Scientist: The target is an HPt domain-containing protein from Alphaproteobacteria, possibly just one domain of it. Its site is a mostly helical surface, and the binder is an antibody Fv.

Target sequence: MGGPASRMLTPEAYRKANAALEEVIPPIDDEVRRLLQELQDALQAKQAGGRDVMWNNAHEIRGLAGTVRKVTLGQAANLICHYLNDTAADFIPDQGVMQTIVVVAHQALREDADTDPMIKVLVQDGARAVLAQRHREGRD

Starting heavy and light chains: VH: QVKLVQSGAEVKKPGASVKVSCKASGYTLDDSIVAWVRQAPGQGLEWIGEILPAKGVKNYAQKFQGRATMTADTSTSTVYMELSSLRSEDTAVYYCARQENLLYGLTVWGQGTTVTVSS VL: DIQMTQSPSSLSASVGDRVTITCQASQDISLSLNWYQQKPGKAPKLLIYYTNNLQSGVPSRFSGSGSGTDYTFTISSLQPEDIATYYCQQTYSSSKTFGGGTKVEIK

Predicted structure:
């Protein structure tokens, strides 16, 4: 976040500006939920351009996960990107496999997700599902 | 063909413990989740906890933390739930149920085990 | 644990009526909600998983919707065999709590 001021600001002034900006910007968790909802809508619509929406939203979620240090969320987003990599622009992904990974991403928003062994298992299940599905689709 | 078969009815005194078994038939224990759910007479469903037998991972509802203990014996494809310090309000039908993963709900249910706690 | 408030606790409707049952979670559960049907003396039966996906073999008159904290279960045209108690269950948290149930009767 760069300050918009044309003059040098004191450290105190920067902290106050950042605090005020954060009150206007929605919480990271809300933005991730919005991106996941858009991704899920694109998945269900099964229309041209949906693959790019899903990939772009997953890519953005991966960046946000890094910012807030949510490892499991980043892993789930990576799985979505990996499933969609090397597909045509009009590709319609398998609904069950994509829904499985989207569920993992939703679960990963929990504050304790990175320390919950059950969630770790779900990430592993998602990874296996993606690999198996890519194989069924002739891509691995 | 996949079934969950539970042990028989139990009658217990307050303060005792009960251990209910849940044997998987038609598959071996794997990465799927086994949950325990109870239902007191005339009441709703109450989730007790879950176990992922292959990994030994367990979660319990807060109400049962410290009183319920789940274990698995993969060599016999059996999951156990033990409830200690029994009270009359623990009288219920106890179900085990299988969930393939978090996306899918509890799709296979045991027949239920009636536990009666009376003085 | 996440509290699940299910409404109504009971209802009475005629064959062919549209029936609507709601569940409200004490926090956002990110679509992680299932619906079960239970008939007297039987184990529960999964109808809908992850908000709106019908389990295999479940009639299309059953549906689910919702997001955030608010979820809805609908029977589009009530049939005599739908007399049962219906439960929601959240699976978002590590403790996967059920709603209190809704008893559906034919009047």
């Amino acid at each position: 976040m760069g300050g918009p001021a044309s003059r040098m600001l004191t450290p105190e002034a920067y902290r106050k500006a950042n605090a005020a900006l954060e009150e206007v910007i929605p919480p990271i968790d809300d933005e991730v939920r919005r991106l996941l909802q858009e991704l899920q809508d694109a998945l269900q619509a099964k229309q041209a351009g949906g693959r790019d929406v899903m990939w772009n939203n997953a890519h953005e979620i991966r960046g946000l996960a890094g910012t807030v240090r949510k490892v499991t969320l980043g892993q789930a987003a990576n799985l979505i990107c990996h499933y969609l990599n090397d597909t045509a622009a009009d590709f319609i992904p398998d609904q069950g496999v994509m829904q499985t990974i989207v569920v993992v991403a939703h679960q990963a928003l929990r504050e304790d997700a990175d320390t919950d062994p059950m969630i770790k298992v779900l990430v592993q299940d998602g990874a296996r599902a993606v690999l198996a599905q890519r194989h069924r689709e002739g891509r691995d | 063909q996949v079934k969950l078969v539970q042990s028989g009815a139990e009658v217990k005194k307050p303060g005792a413990s009960v251990k209910v078994s849940c044997k998987a038939s038609g598959y071996t224990l794997d990465d799927s989740i086994v949950a325990w759910v109870r239902q007191a007479p005339g009441q709703g469903l109450e989730w007790i906890g879950e176990i992922l037998p292959a990994k030994g991972v367990k979660n319990y509802a807060q109400k049962f933390q410290g009183r319920a203990t789940m274990t698995a014996d993969t060599s016999t494809s059996t999951v156990y739930m033990e409830l200690s310090s029994l009270r009359s309000e623990d009288t219920a039908v106890y179900y085990c149920a299988r969930q393939e993963n978090l996306l899918y709900g509890l799709t296979v249910w045991g027949q239920g085990t009636t536990v009666t706690v009376s003085s | 644990d996440i509290q699940m408030t299910q409404s109504p606790s009971s209802l009475s409707a005629s064959v062919g009526d549209r029936v609507t049952i709601t569940c409200q979670a004490s926090q956002d559960i990110s679509l992680s909600l299932n619906w079960y049907q239970q008939k007297p003396g039987k184990a529960p039966k999964l109808l809908i998983y992850y908000t709106n996906n019908l389990q295999s073999g479940v009639p299309s008159r059953f549906s689910g919707s919702g997001s955030g904290t608010d979820y809805t279960f609908t029977i589009s045209s009530l049939q005599p065999e739908d007399i049962a108690t219906y439960y929601c269950q959240q699976t978002y948290s590590s403790s996967k709590t059920f709603g209190g149930g809704t008893k559906v009767e034919i009047k």

Colleague: Numbering runs sequentially along each chain, not by an antibody scheme. All structures and binding effects here are computed, not measured.

Scientist: The opening round is light-chain Y92->T. This CDR-L3 tyrosine lies against target Q107 and R110 and hydrogen-bonds to the R110 backbone. Would the swap be expected to raise or lower binding?

Colleague: It is predicted to lower it sharply. No reliable complex emerges. Threonine is probably too short to cover the same surface.

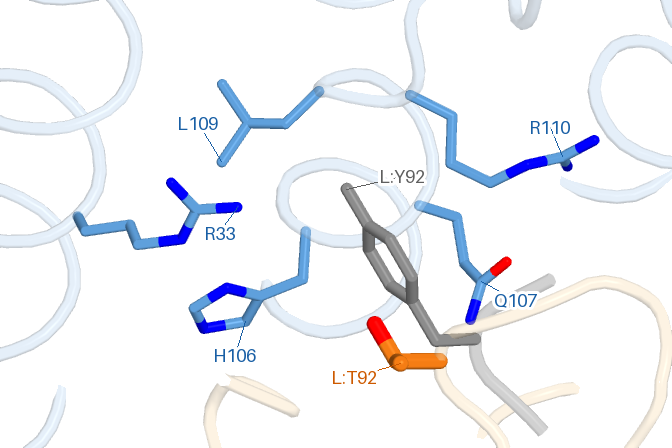
Light-chain Y92->T near target Q107 and R110, with the old side chain gray, the new one orange and target residues blue. These views use one predicted model apiece and draw its polar contacts as dashes; the text counts only contacts that most of the models share.

Scientist: Next is heavy-chain N101->P, where the CDR-H3 asparagine only grazes target L122. Claim: this variant is predicted to bind better than the baseline. Agree or disagree?

Colleague: Disagree; it is predicted to bind far worse, with no trustworthy placement. Proline restricts the backbone and lacks an amide hydrogen, so it may distort the loop.

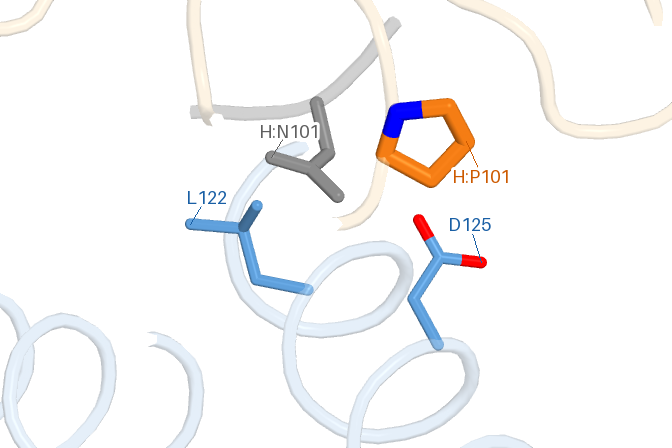
Heavy-chain N101->P near target L122 and D125.

Scientist: Heavy-chain L102, in the same loop, contacts target Q107 and L122. Is modelled binding impaired by L102->W?

Colleague: No, it is predicted to be preserved. Tryptophan keeps those partners and adds target M118, while heavy-chain L103 loses target V103. Gain and loss may cancel, and leucine stays.

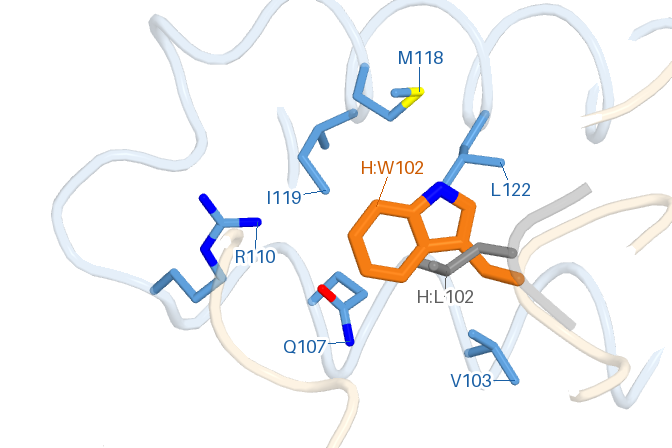
Heavy-chain L102->W near target Q107, M118 and L122.

Scientist: Back to the tyrosine against target Q107 and R110. Would light-chain Y92->H be expected to raise or lower binding?

Colleague: Lower it greatly, the predictions say, again without a dependable complex. Histidine is aromatic but smaller and more polar. With threonine also failing, tyrosine's broad ring or hydroxyl seems important.

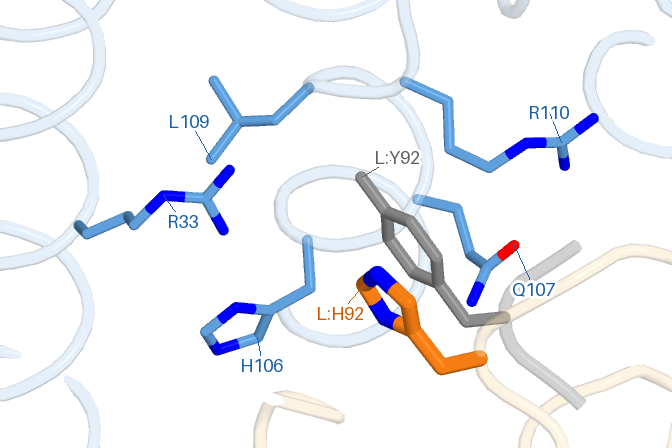
Light-chain Y92->H near target Q107 and R110.

Scientist: Heavy-chain E100, in CDR-H3, has no lasting contact with the target. Claim: E100->V improves on the baseline's predicted binding. Agree?

Colleague: Agree, predicted binding is better, and this becomes the baseline. Valine makes no consistent contact either, so contacts don't explain it. Removing a charge or adding a branched side chain might settle the loop.

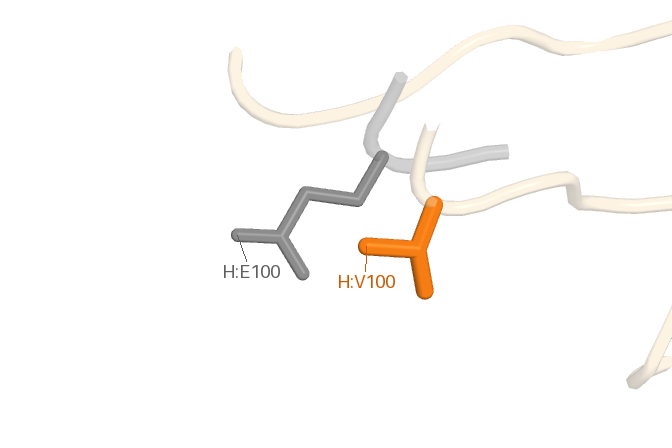
Heavy-chain E100->V, with no target residue close enough to draw.

Scientist: Now heavy-chain L102->P, replacing that leucine against target Q107 and L122. Is predicted binding impaired?

Colleague: No, it is computed to be about equal. Proline keeps target L122 but loses Q107, while light-chain Y92 gains contact with target H106 and a hydrogen bond from its own backbone to R110. All three residues tried here reach L122, which may explain the tolerance. The baseline keeps leucine.

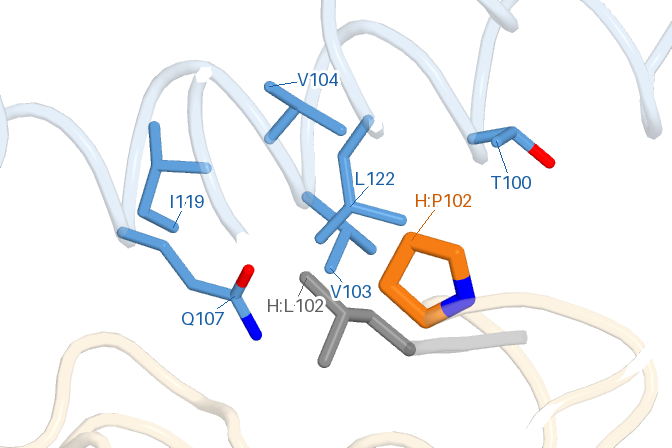
Heavy-chain L102->P near target Q107 and L122.

Scientist: Heavy-chain L106, later in CDR-H3, doesn't regularly meet the target. Is L106->P predicted to raise or lower binding?

Colleague: It is expected to raise it, so we carry it forward. Proline stays off the target, but the antibody sits differently. Heavy-chain L102 trades target Q107 for V121 and a backbone hydrogen bond to D125. Heavy-chain L103 trades target Q99 for D125, and heavy-chain L52 leaves target V121. Proline may stiffen the loop in a shape that reaches D125.

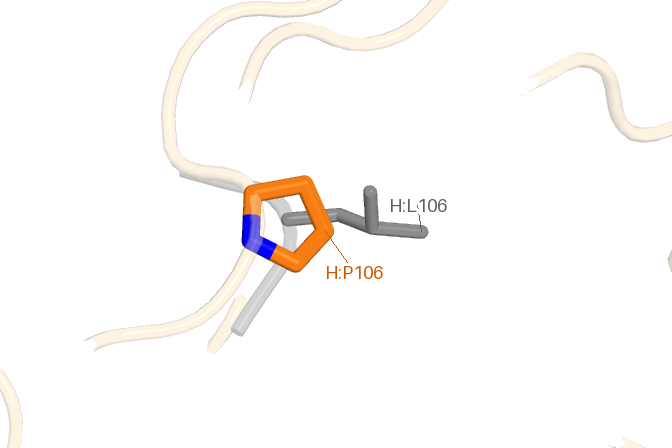
Heavy-chain L106->P, with the old binder overlaid on the new pose and no target residue close enough to draw.

Scientist: Heavy-chain K55, in CDR-H2, now just brushes target V121. Claim: K55->H is predicted to make a better binder. Agree?

Colleague: Disagree; modelled binding is far worse. Histidine and heavy-chain L52 both settle against target V121, and the antibody moves. Despite some gains around target Q99 and H106, heavy-chain L102 loses V121, and both it and L103 lose D125. Those losses plausibly dominate.

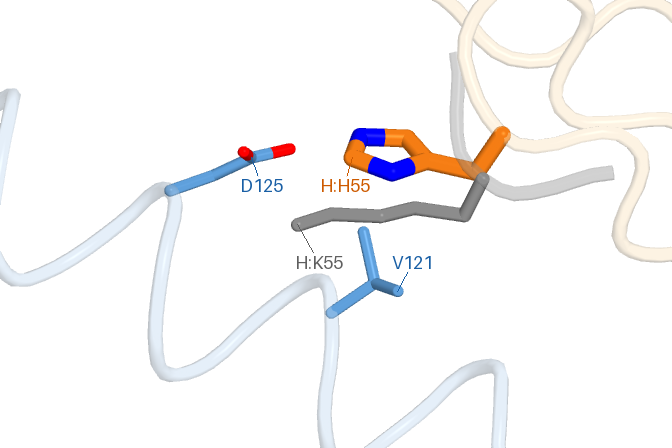
Heavy-chain K55->H near target V121 and D125, with the old binder overlaid on the new pose.

Scientist: Heavy-chain L52, also in CDR-H2, rests on target M118. Is computed binding impaired by L52->I?

Colleague: Yes, it is predicted to suffer. Isoleucine touches target M118 and V121, but heavy-chain I33 loses M118 and light-chain N52 loses target Q99. Branching nearer the backbone may disturb the surrounding fit.

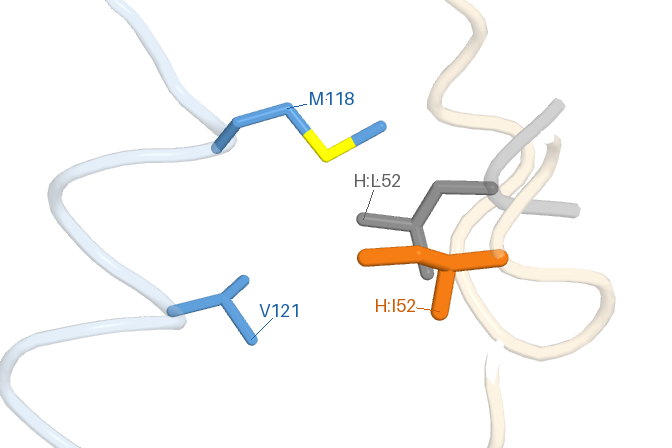
Heavy-chain L52->I near target M118 and V121.

Scientist: Would heavy-chain K58->T be expected to raise or lower binding? This CDR-H2 lysine makes no persistent target contact.

Colleague: Lower it markedly, in the prediction. Threonine doesn't engage the target either. Yet heavy-chain L52 takes over target V121 from heavy-chain L102, and the CDR-H3 leucines lose target D125. That loss may be the cost, though how the swap causes it is unclear.

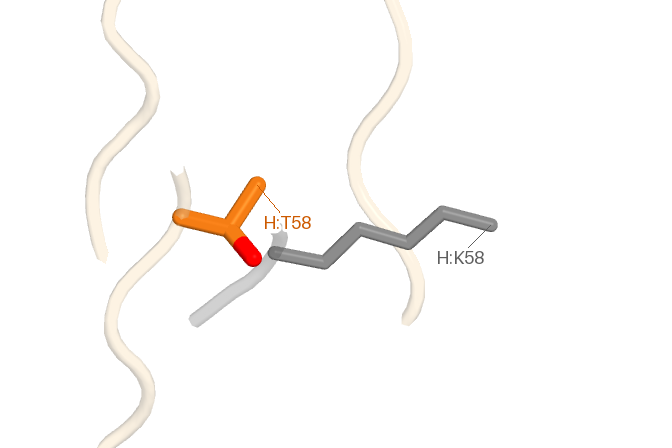
Heavy-chain K58->T, with no target residue close enough to draw.

Scientist: Next door, heavy-chain V57 sits against target P117 and M118. Claim: V57->I beats the baseline in predicted binding. Agree?

Colleague: Agree, it is expected to bind better, and we keep it. Isoleucine holds the same partners, and its extra carbon probably fits this nonpolar patch more snugly. Heavy-chain L52 also regains target V121, and light-chain Y92 gains contact with target Q107 and a backbone hydrogen bond to R110.

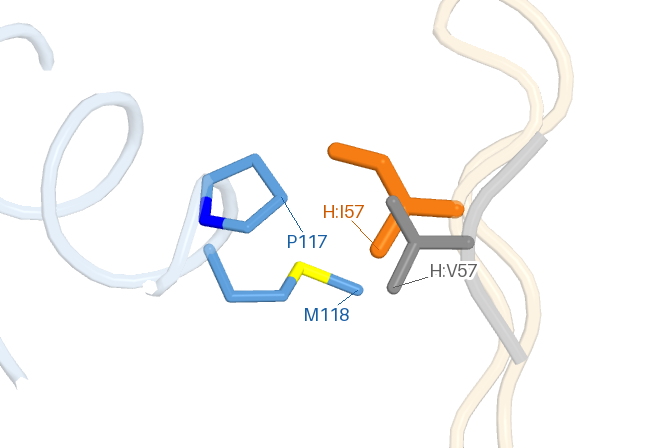
Heavy-chain V57->I near target P117 and M118.

Scientist: Light-chain N53, in CDR-L2, contacts target G96 and Q99 and hydrogen-bonds to T100 and the G96 backbone. Is modelled binding impaired by N53->K?

Colleague: Yes, in the prediction. Lysine retains only target Q99. Light-chain Y50 loses target T100 and its bond to Q99, and light-chain Y92 loses its bond to target R110. Light-chain D28 and S30 engage target R33, apparently without compensating. A short amide can donate and accept hydrogen bonds, which likely suits this spot better than a long, charged donor.

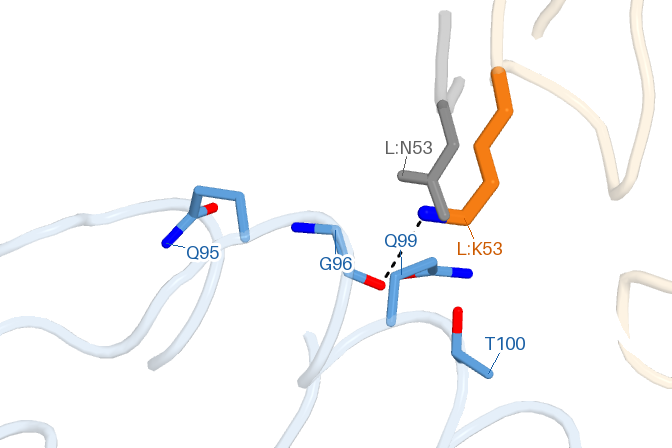
Light-chain N53->K near target G96, Q99 and T100.

Scientist: Light-chain S32, in CDR-L1, hydrogen-bonds to target Q107. Is S32->L predicted to raise or lower binding?

Colleague: It is expected to lower it. Leucine touches target V103, H106 and Q107, but cannot make that bond. The antibody repositions, gaining contacts at target R33 and V103, while CDR-H3 lets go of target V121 and D125. The added bulk may force a poorer fit.

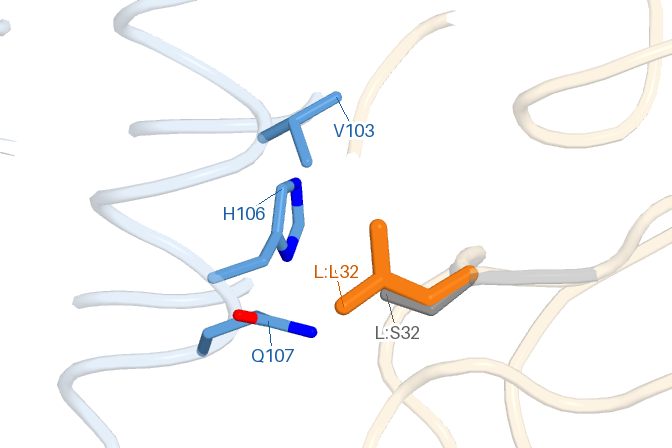
Light-chain S32->L near target V103, H106 and Q107, with the old binder overlaid on the new pose.

Scientist: Heavy-chain K55->H comes up again, now with I57 nearby and the lysine no longer reliably touching the target. Claim: it is expected to bind better than this baseline. Agree?

Colleague: Disagree; predicted binding is about equal, so lysine stays. Histidine again meets target V121, while heavy-chain L52 loses V121 and heavy-chain E50 loses target M118. This time the target D125 contacts survive, perhaps because heavy-chain I57 steadies the arrangement. A swap's effect can depend on its neighbours.

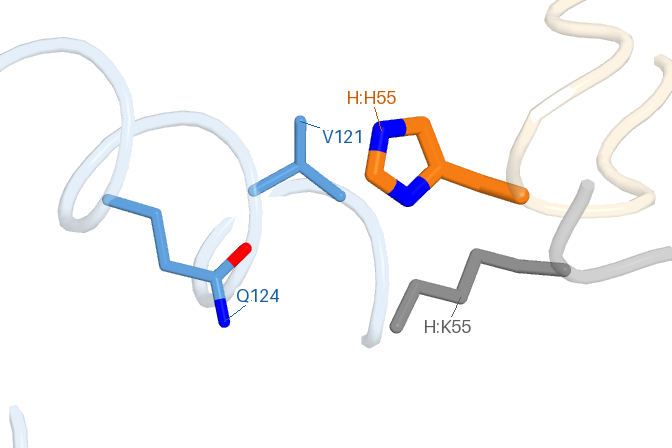
Heavy-chain K55->H near target V121 and Q124.

Scientist: Heavy-chain I57 lies against target P117 and M118. Is computed binding impaired by I57->W?

Colleague: Yes, severely, according to the prediction. Tryptophan keeps P117 but loses M118, and light-chain N53 loses target Q99 and its bond to G96. The patch seems to welcome slightly more than valine, but not a large, rigid ring.

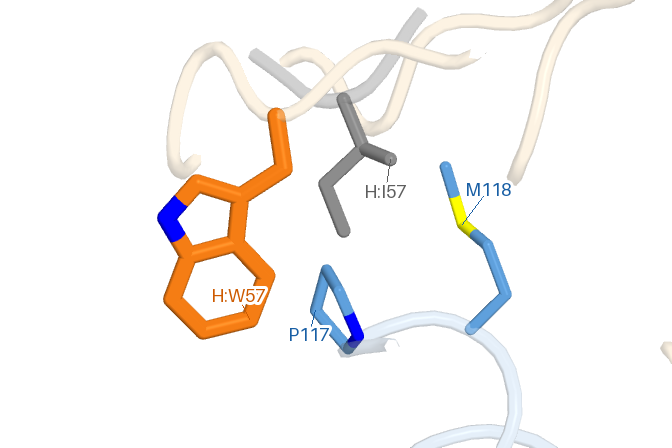
Heavy-chain I57->W near target P117 and M118.

Scientist: Which design comes out best overall?

Colleague: The one with heavy-chain V57->I + E100->V + L106->P and an unchanged light chain. It is predicted to bind far better than the start, with a confidently modelled interface.

Final sequences: VH: QVKLVQSGAEVKKPGASVKVSCKASGYTLDDSIVAWVRQAPGQGLEWIGEILPAKGIKNYAQKFQGRATMTADTSTSTVYMELSSLRSEDTAVYYCARQVNLLYGPTVWGQGTTVTVSS VL: DIQMTQSPSSLSASVGDRVTITCQASQDISLSLNWYQQKPGKAPKLLIYYTNNLQSGVPSRFSGSGSGTDYTFTISSLQPEDIATYYCQQTYSSSKTFGGGTKVEIK

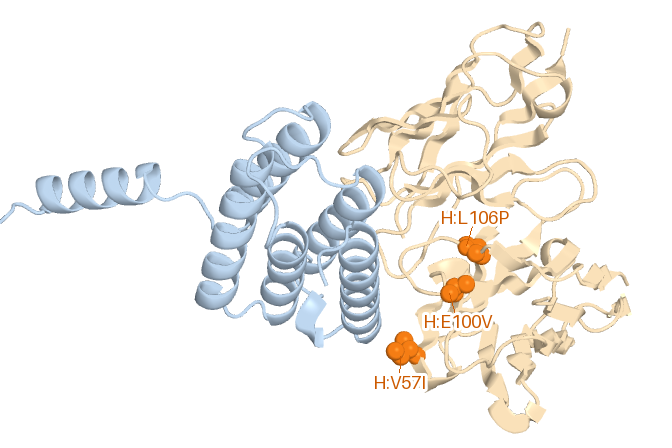
The whole final complex, with the target pale blue, the binder pale orange and side chains that differ from the start as orange spheres.

Scientist: What does this target want from a binder?

Colleague: The predictions favor medium-sized aliphatic side chains over target P117, M118, V121 and L122: heavy-chain L52, I57 and L102, although position 102 tolerated other shapes in the earlier pose. They also favor CDR-H3 reaching target D125, with valine at heavy-chain 100 and proline at 106 apparently helping indirectly.

On the light chain, they favor tyrosine at 92 against target Q107 and R110, a small hydrogen-bonding serine at 32 for Q107, and asparagine at 53 for target G96 and T100. Light-chain Y50 also covers target T100 and V103, but is never varied.

They argue against threonine or histidine at light-chain 92, leucine at 32 and lysine at 53. On the heavy chain, they disfavor isoleucine at 52, tryptophan at 57, threonine at 58 and proline at 101, while histidine at 55 is neutral at best. Extra contacts at a swapped residue are no guarantee of better predicted binding, especially when CDR-H3 loses its hold on target D125.